A nanobody against an enterobacterial cytochrome

The target is a cytochrome from Enterobacteriaceae, possibly just one domain of it, and the binder is a nanobody.

Target sequence: MTNETKPLTDFDQMMKDLSAENKPVEFGKYTFYVRPMTVAEYNIHTENDDKLSRDEETIFRCTMNKDGSQMFTNIEQVKLLNVQLRRVLIGNIAHLTLYIDPAVFEKK

Starting nanobody: QVQLQESGGGLVQAGGSLKLSCTASGLTDDDYFLGWFRQIARKKREFVASILLTSSSTNYLDSVKGRFIISRDDAKNTLYLQMNSLKPEDTAVYYCAAVDWAFDDDYKGPKAYWGQGTQVTVSS

Predicted starting complex, target first:
Amino acid sequence: MTNETKPLTDFDQMMKDLSAENKPVEFGKYTFYVRPMTVAEYNIHTENDDKLSRDEETIFRCTMNKDGSQMFTNIEQVKLLNVQLRRVLIGNIAHLTLYIDPAVFEKK
Amino acid sequence: QVQLQESGGGLVQAGGSLKLSCTASGLTDDDYFLGWFRQIARKKREFVASILLTSSSTNYLDSVKGRFIISRDDAKNTLYLQMNSLKPEDTAVYYCAAVDWAFDDDYKGPKAYWGQGTQVTVSS
């Protein structure tokens, strides 16, 4: 493990600032951070018929460190999570994604 | 089949309080979040508050934070909204909703179930 950190660019700092609203999620003594899916990610999610891989990919993309960087660097790390934690993470991601716009549920 | 029924609406003076209830039946697992939405006259429904069943995580509309408290009784599948410091701007029909977020059935997206609504009127 190295202690080296890259200097942040102005764009990198802007993206980090915009992610400051990532929602903390408590699981036992641990805190995870999640963000909602983007529109493109939501479409990928809803078009994937394989529920397990669908949820794993969404957890992979939408689980963040406190500093706004992506928590998982390899999807295999997500596959190691126990069932309860996976459900807590995917539930919170869905909760953030869906609660903002009731029109999503009225379209038909 | 998920069914939702609201109660507790009414007329209240500004600064007063009301507690809304929503009884839910047909929730076969905990792959939902429950929430309150409101429809102010001539406007689209807007989100008010929600609670996730798996972790009890809550979300609130910014304008109601600190005044409204969502809660539930797990044993009774009953959702509550304690509304304090009510303002005339809170006048609306309040709807209970359950949102199936798991995408586990034939649907390709979330499915929402709605109650019939309960009127809250806040007089000045």
């Amino acid at each position: 493990m190295t202690n080296e950190t890259k200097p942040l660019t102005d764009f990198d700092q802007m993206m980090k600032d915009l992610s400051a609203e990532n929602k903390p999620v408590e699981f036992g003594k641990y805190t995870f951070y999640v963000r909602p899916m983007t529109v493109a990610e939501y479409n990928i999610h809803t078009e994937n018929d394989d529920k397990l891989s669908r949820d794993e990919e969404t957890i992979f993309r939408c689980t963040m460190n406190k500093d706004g960087s992506q928590m998982f660097t390899n999807i295999e790390q997500v596959k190691l999570l126990n069932v309860q934690l996976r459900r807590v993470l995917i539930g919170n991601i869905a909760h953030l994604t869906l609660y903002i716009d009731p029109a999503v549920f009225e379209k038909k | 089949q998920v069914q939702l029924q609201e109660s507790g609406g009414g007329l209240v003076q500004a600064g007063g309080s009301l507690k809304l209830s929503c009884t839910a039946s047909g929730l076969t697992d905990d792959d939902y979040f429950l929430g309150w939405f409101r429809q102010i006259a001539r406007k689209k429904r807007e989100f008010v508050a929600s609670i996730l069943l798996t972790s009890s995580s809550t979300n609130y509309l910014d304008s109601v934070k600190g005044r409204f408290i969502i809660s539930r009784d797990d044993a009774k599948n009953t959702l509550y909204l304690q509304m304090n410091s009510l303002k005339p701007e809170d006048t609306a029909v309040y709807y209970c909703a359950a949102v199936d977020w798991a995408f586990d059935d034939d649907y390709k997206g979330p499915k929402a179930y709605w109650g019939q609504g309960t009127q809250v009127t806040v007089s000045s």

Residues are numbered sequentially along each chain, not by an antibody scheme. The site is mostly helical, taking in target residues from Tyr42 to Arg54 and from Arg87 to Phe105, with a strand at Lys23 to Glu26 and some loop residues. All structures and outcomes here are computed, and none is confirmed by experiment. Each mutant is compared with the parent sequence, the best design up to that point. Mutations are always in the nanobody, and the residues they contact are the target's.

The first mutant changes serine 57 to asparagine in CDR2, and tryptophan 101 to tyrosine and tyrosine 107 to threonine in CDR3. Ser57 hydrogen bonds to Asn92, Trp101 lies against Ile90, Gly91 and Ala94, and Tyr107 has no steady contact. It would seem that these mutations leave predicted affinity much higher, and this becomes the parent sequence. Asn57 rests on Asn92, Tyr101 covers Gly91 and Ala94, and Thr107 stays clear. The smaller ring may fit the helix better, but this mutant alone cannot apportion credit.

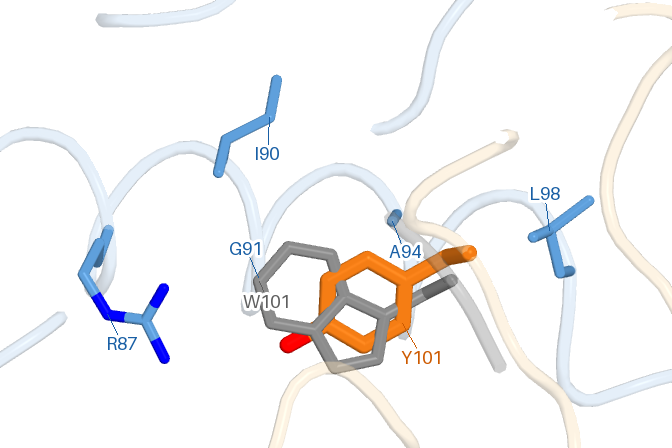
Tryptophan 101 to tyrosine near target Ile90, Gly91 and Ala94, with the old side chain gray, the new one orange and target residues blue. Each close-up shows one of several predicted models, with close polar atoms joined by dashes; a bond that most other predictions lack is treated as absent in the text.

Next comes phenylalanine 33 to leucine in CDR1, where the ring meets His95, Leu98 and Tyr99. The mutation greatly weakens predicted binding, and no reliable pose emerges. Leucine is also hydrophobic, but probably lacks the broad, flat face needed to span this patch.

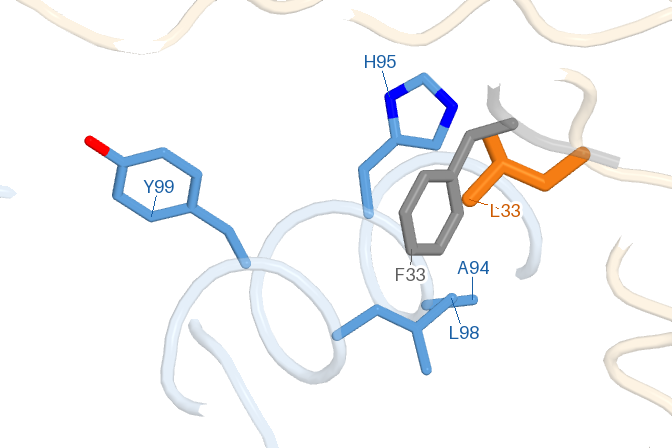
Phenylalanine 33 to leucine, with target His95, Leu98 and Tyr99.

Threonine 58 to glutamine alters a CDR2 residue that only grazes His95. This mutant is predicted to be a worse binder than the parent sequence. Gln58 makes a backbone hydrogen bond to Lys23, but the nanobody's Val99 and Ala112 leave Pro102, and its Trp114 leaves Ala103. Those losses may outweigh the new bond.

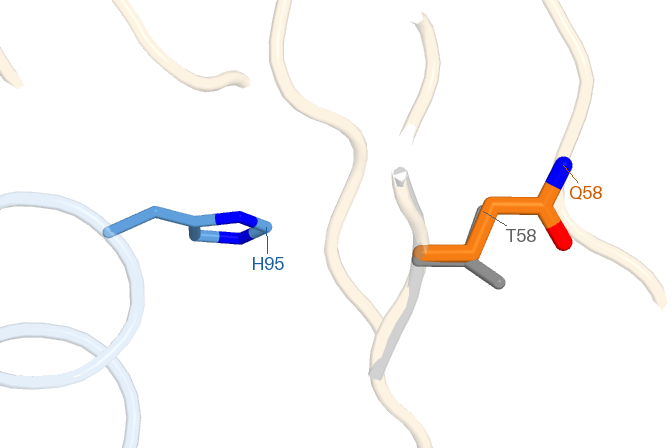
Threonine 58 to glutamine, with target His95.

Tyrosine 101 to tryptophan restores the original ring over Gly91 and Ala94. It would seem that this leaves predicted affinity much lower. Trp101 reaches Ile90 again, but the nanobody's Phe33 loses Tyr99, its Val99 shifts from Pro102 to Phe105, and its Phe103 loses Thr46. This isolates a preference for tyrosine, perhaps because the larger ring keeps its neighbors from settling.

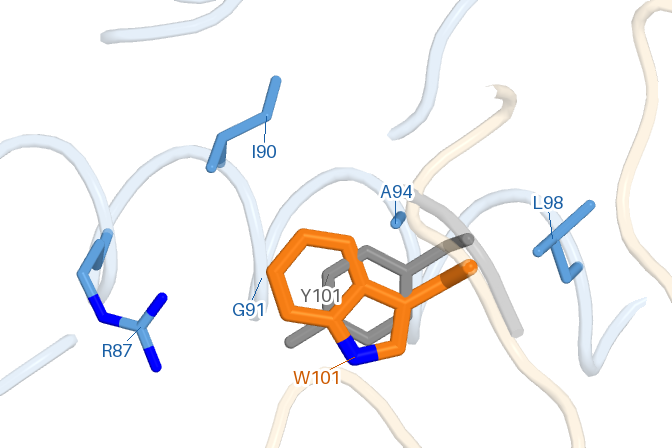
Tyrosine 101 to tryptophan, with target Ile90, Gly91 and Ala94.

Another mutant combines phenylalanine 103 to tyrosine, lysine 111 to valine and alanine 112 to arginine, all in CDR3. Phe103 sits against His45, Thr46 and Arg54, Lys111 brushes Phe105, and Ala112 touches Pro102 while bonding backbone to backbone with Phe105. Together they sharply weaken modelled binding. The nanobody shifts, and although Val111 meets Phe105, neither Tyr103 nor Arg112 holds a contact. The added bulk at either position could be responsible.

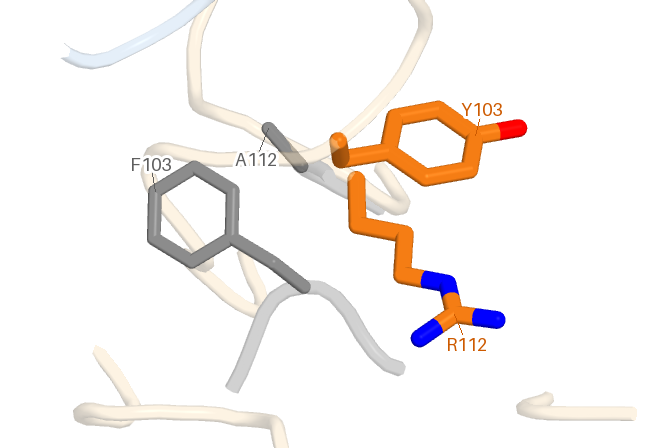
Alanine 112 to arginine and phenylalanine 103 to tyrosine, with the old binder laid onto the new pose and no target residue near enough to draw.

Serine 55 to lysine replaces a CDR2 residue that hydrogen bonds to Asn92. The mutant is expected to bind far worse than the parent sequence and finds no convincing pose. A long, positively charged side chain probably cannot reproduce that close-range bond.

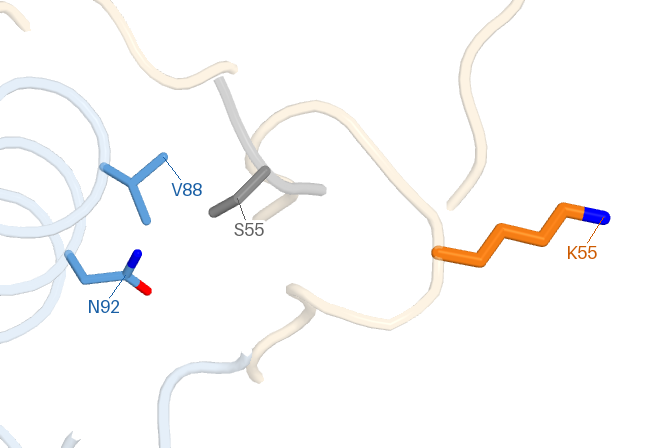
Serine 55 to lysine, laid onto the earlier pose, with target Val88 and Asn92.

Serine 50 to isoleucine in CDR2 comes with phenylalanine 103 to glycine and alanine 112 to histidine. Ser50 hydrogen bonds to His95, while Phe103 and Ala112 hold the contacts just described. It would seem that the set leaves predicted affinity far lower, with no dependable pose. Losing a hydroxyl, removing a ring or crowding position 112 could each contribute.

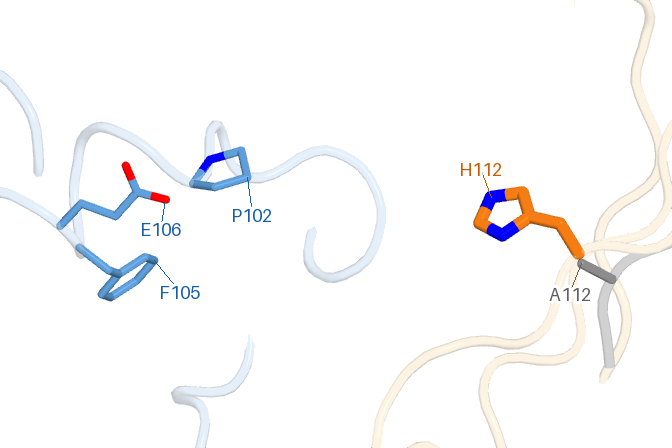
Alanine 112 to histidine, with target Pro102, Phe105 and Glu106.

The next mutant carries asparagine 57 to lysine, with valine 99 to tyrosine and proline 110 to valine in CDR3. Asn57 touches Asn92, Val99 touches Pro102, and Pro110 nestles against Tyr42, Leu98 and Phe105. These mutations greatly weaken predicted binding and leave the pose uncertain. Tyrosine may be too large, or the loop may need proline's rigidity, but the effects cannot be separated.

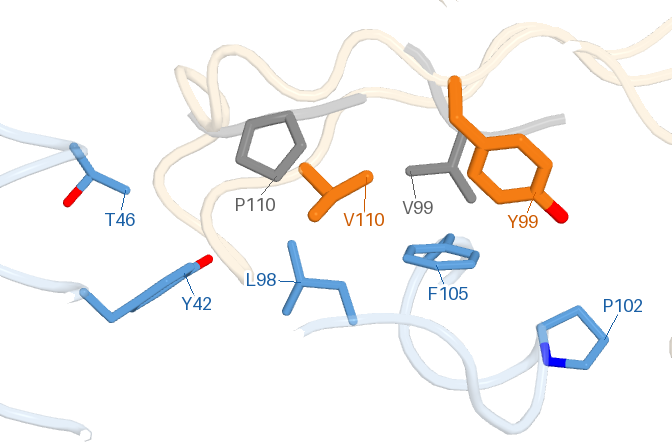
Proline 110 to valine and valine 99 to tyrosine, with target Tyr42, Leu98, Pro102 and Phe105.

Threonine 107 to isoleucine changes a CDR3 residue with no steady target contact. This mutant is predicted to be a much worse binder than the parent sequence. Ile107 makes no lasting contact either, yet the nanobody's Phe47 loses Ile100, and its Val99 and Ala112 lose Pro102. Direct contacts do not explain this, though the loop's shape may be affected.

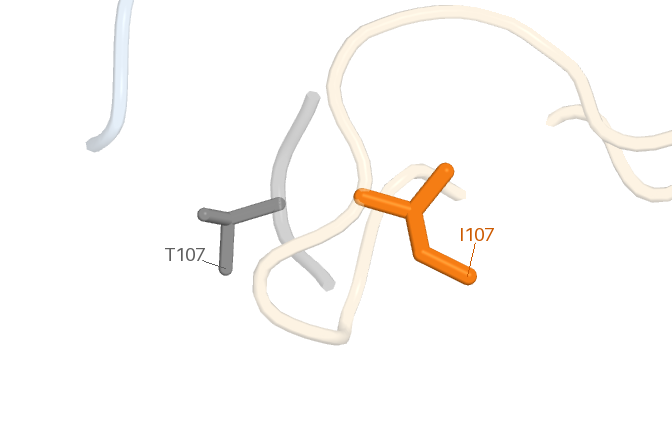
Threonine 107 to isoleucine, with the old binder laid onto the new pose and no target residue near enough to draw.

In CDR2, serine 50 to isoleucine is now paired with isoleucine 51 to histidine and asparagine 59 to leucine. Ser50 and Asn59 hydrogen bond to His95, Ile51 skims it, and Asn59 also leans on Tyr99. It would seem that these mutations leave modelled affinity much lower. The pose shifts, with Leu59 against Lys23 and His95, Ile50 hardly touching and His51 free. The nanobody's Phe33 also loses His95 and Leu98, and its Asp31 loses a salt bridge to Arg87. His95 probably needs polar partners, though no mutation is isolated.

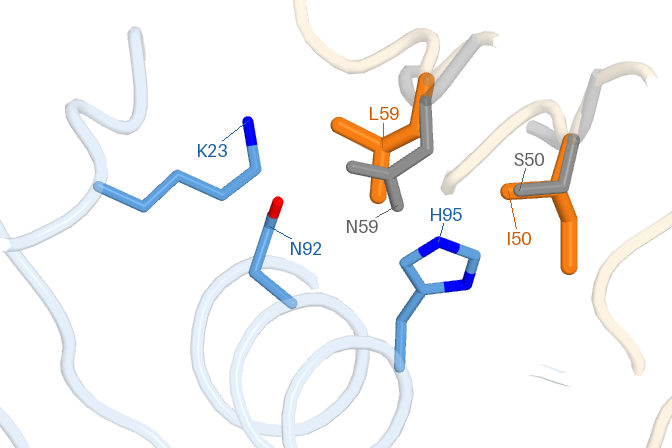
Asparagine 59 to leucine and serine 50 to isoleucine, with the old binder laid onto the new pose beside target Lys23, Asn92 and His95.

Leucine 52 to tyrosine alters the CDR2 residue that covers Gly91, Asn92 and His95. It weakens predicted binding by a wide margin. Tyr52 keeps only Asn92, the nanobody shifts, and its Phe33 leaves Leu98 and Tyr99. The long, rigid side chain probably overfills the shallow hollow at Gly91.

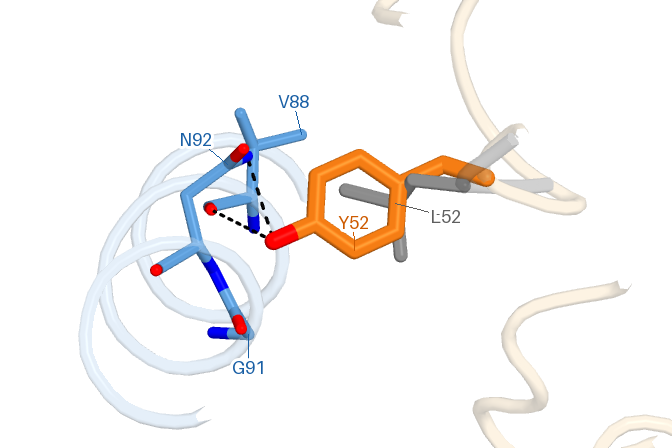
Leucine 52 to tyrosine, with the old binder laid onto the new pose beside target Val88, Gly91 and Asn92.

Asparagine 57 to glutamate puts a negative charge on the residue resting against Asn92. The mutant is expected to be a far worse binder than the parent sequence. Glu57 forms a salt bridge with Lys23, but the nanobody's Ser55 loses its bond to Asn92 and its Phe47 leaves Ile100. The salt bridge apparently does not repay the disturbance around Asn92.

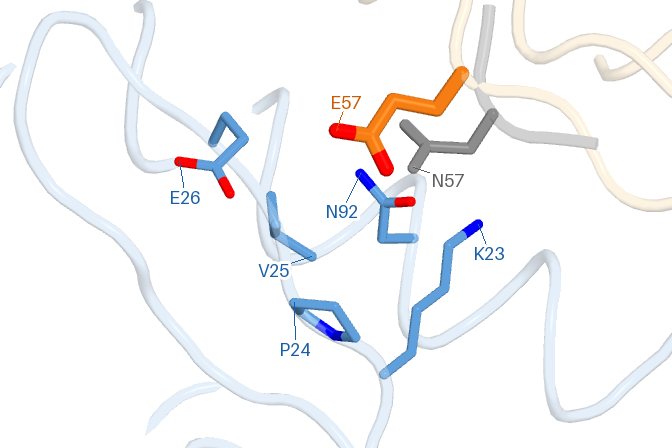
Asparagine 57 to glutamate, with target Lys23, Glu26 and Asn92.

A further CDR3 mutant combines alanine 102 to serine, proline 110 to arginine and tyrosine 113 to isoleucine. Ala102 makes a backbone hydrogen bond to Arg54, Pro110 meets Tyr42, Leu98 and Phe105, and Tyr113 lies along Lys107. It would seem that the combination leaves predicted affinity far lower, and no trustworthy pose results. Arginine in proline's hydrophobic niche is a plausible but unproven cause.

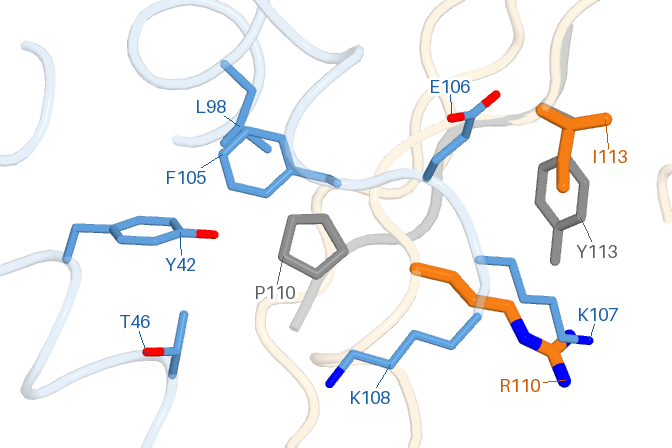
Proline 110 to arginine and tyrosine 113 to isoleucine, laid onto the earlier pose, with target Tyr42, Leu98, Phe105 and Lys107.

Aspartate 31 to glutamine in CDR1 joins valine 99 to histidine and phenylalanine 103 to isoleucine. Asp31 forms the salt bridge with Arg87, Val99 touches Pro102, and Phe103 meets His45, Thr46 and Arg54. The mutations strongly weaken computed binding, leaving the pose unresolved. The lost charge or either reshaped hydrophobic contact might account for it.

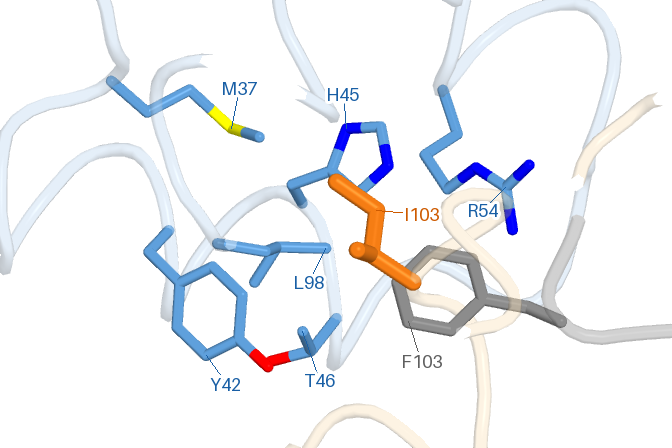
Phenylalanine 103 to isoleucine, laid onto the earlier pose, with target His45, Thr46 and Arg54.

Serine 55 to aspartate returns to the hydrogen bond with Asn92. This mutant is predicted to be a better binder than the parent sequence and takes its place. Asp55 keeps the bond, the nanobody's Asn57 now bonds to Asn92 too, and its Phe103 gains a backbone bond to Arg54. Unlike lysine, aspartate is short and accepts hydrogen bonds, which probably suits the asparagine's amide.

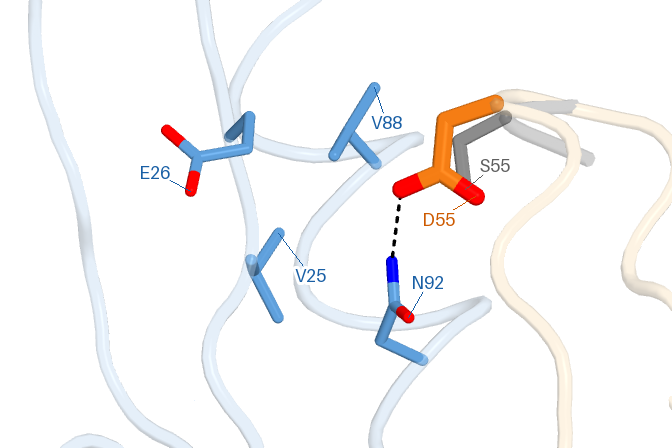
Serine 55 to aspartate, with target Val25, Glu26, Val88 and Asn92.

Alanine 112 to valine changes a residue that, in this parent sequence, makes a backbone hydrogen bond to Glu106. It would seem that the mutation leaves predicted affinity higher, and it is kept. Val112 preserves the bond and presses against Pro102 and Glu106. It likely fills a small gap, one that the arginine and histidine in earlier combinations may have overfilled.

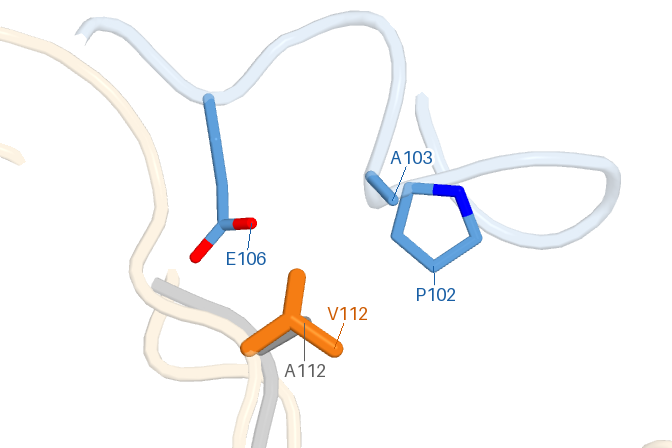
Alanine 112 to valine, with target Pro102, Ala103 and Glu106.

That mutant is the best design overall, with Asp55, Asn57, Tyr101, Thr107 and Val112 carried forward. It is predicted to bind far better than the starting nanobody, through a confidently modelled interface.

Final nanobody: QVQLQESGGGLVQAGGSLKLSCTASGLTDDDYFLGWFRQIARKKREFVASILLTDSNTNYLDSVKGRFIISRDDAKNTLYLQMNSLKPEDTAVYYCAAVDYAFDDDTKGPKVYWGQGTQVTVSS

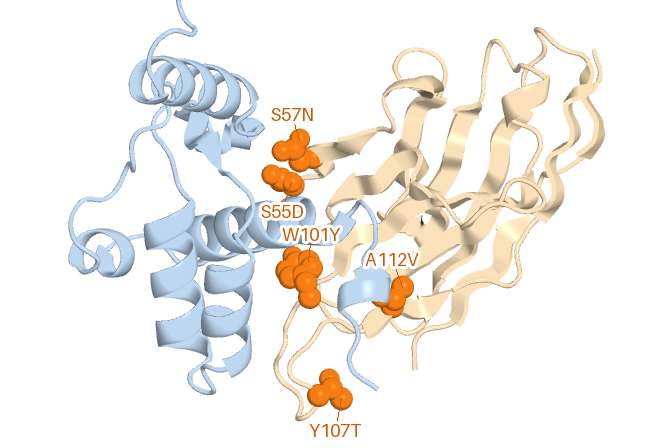
The final complex, with the target pale blue, the binder pale orange and side chains that differ from the start as orange spheres.

The predictions favor a binder that closely fits the target's helix from Gly91 to Tyr99. On the nanobody, that means phenylalanine at 33 across His95, Leu98 and Tyr99, leucine at 52 over Gly91, and tyrosine at 101 against Gly91 and Ala94. Short polar side chains are favored beside these, with Asp55 and Asn57 bonding to the target's Asn92, and Ser50 and Asn59 to its His95. Compact hydrophobic residues, the nanobody's Val99, Pro110 and Val112, serve the target's Pro102 and Phe105. The nanobody's Phe103 against His45 and Thr46, and its Asp31 opposite Arg87, also look worth keeping. Support for Asp31, Ser50, Asn59, Val99, Phe103 and Pro110 is less direct, since they change only in combinations.

The predictions disfavor larger rings at nanobody positions 52 and 101, leucine at 33, long charged side chains at 55 and 57, and replacing threonine with glutamine at 58 or isoleucine at 107. Above all, they disfavor gaining a local contact at the cost of the fit across the rest of the site.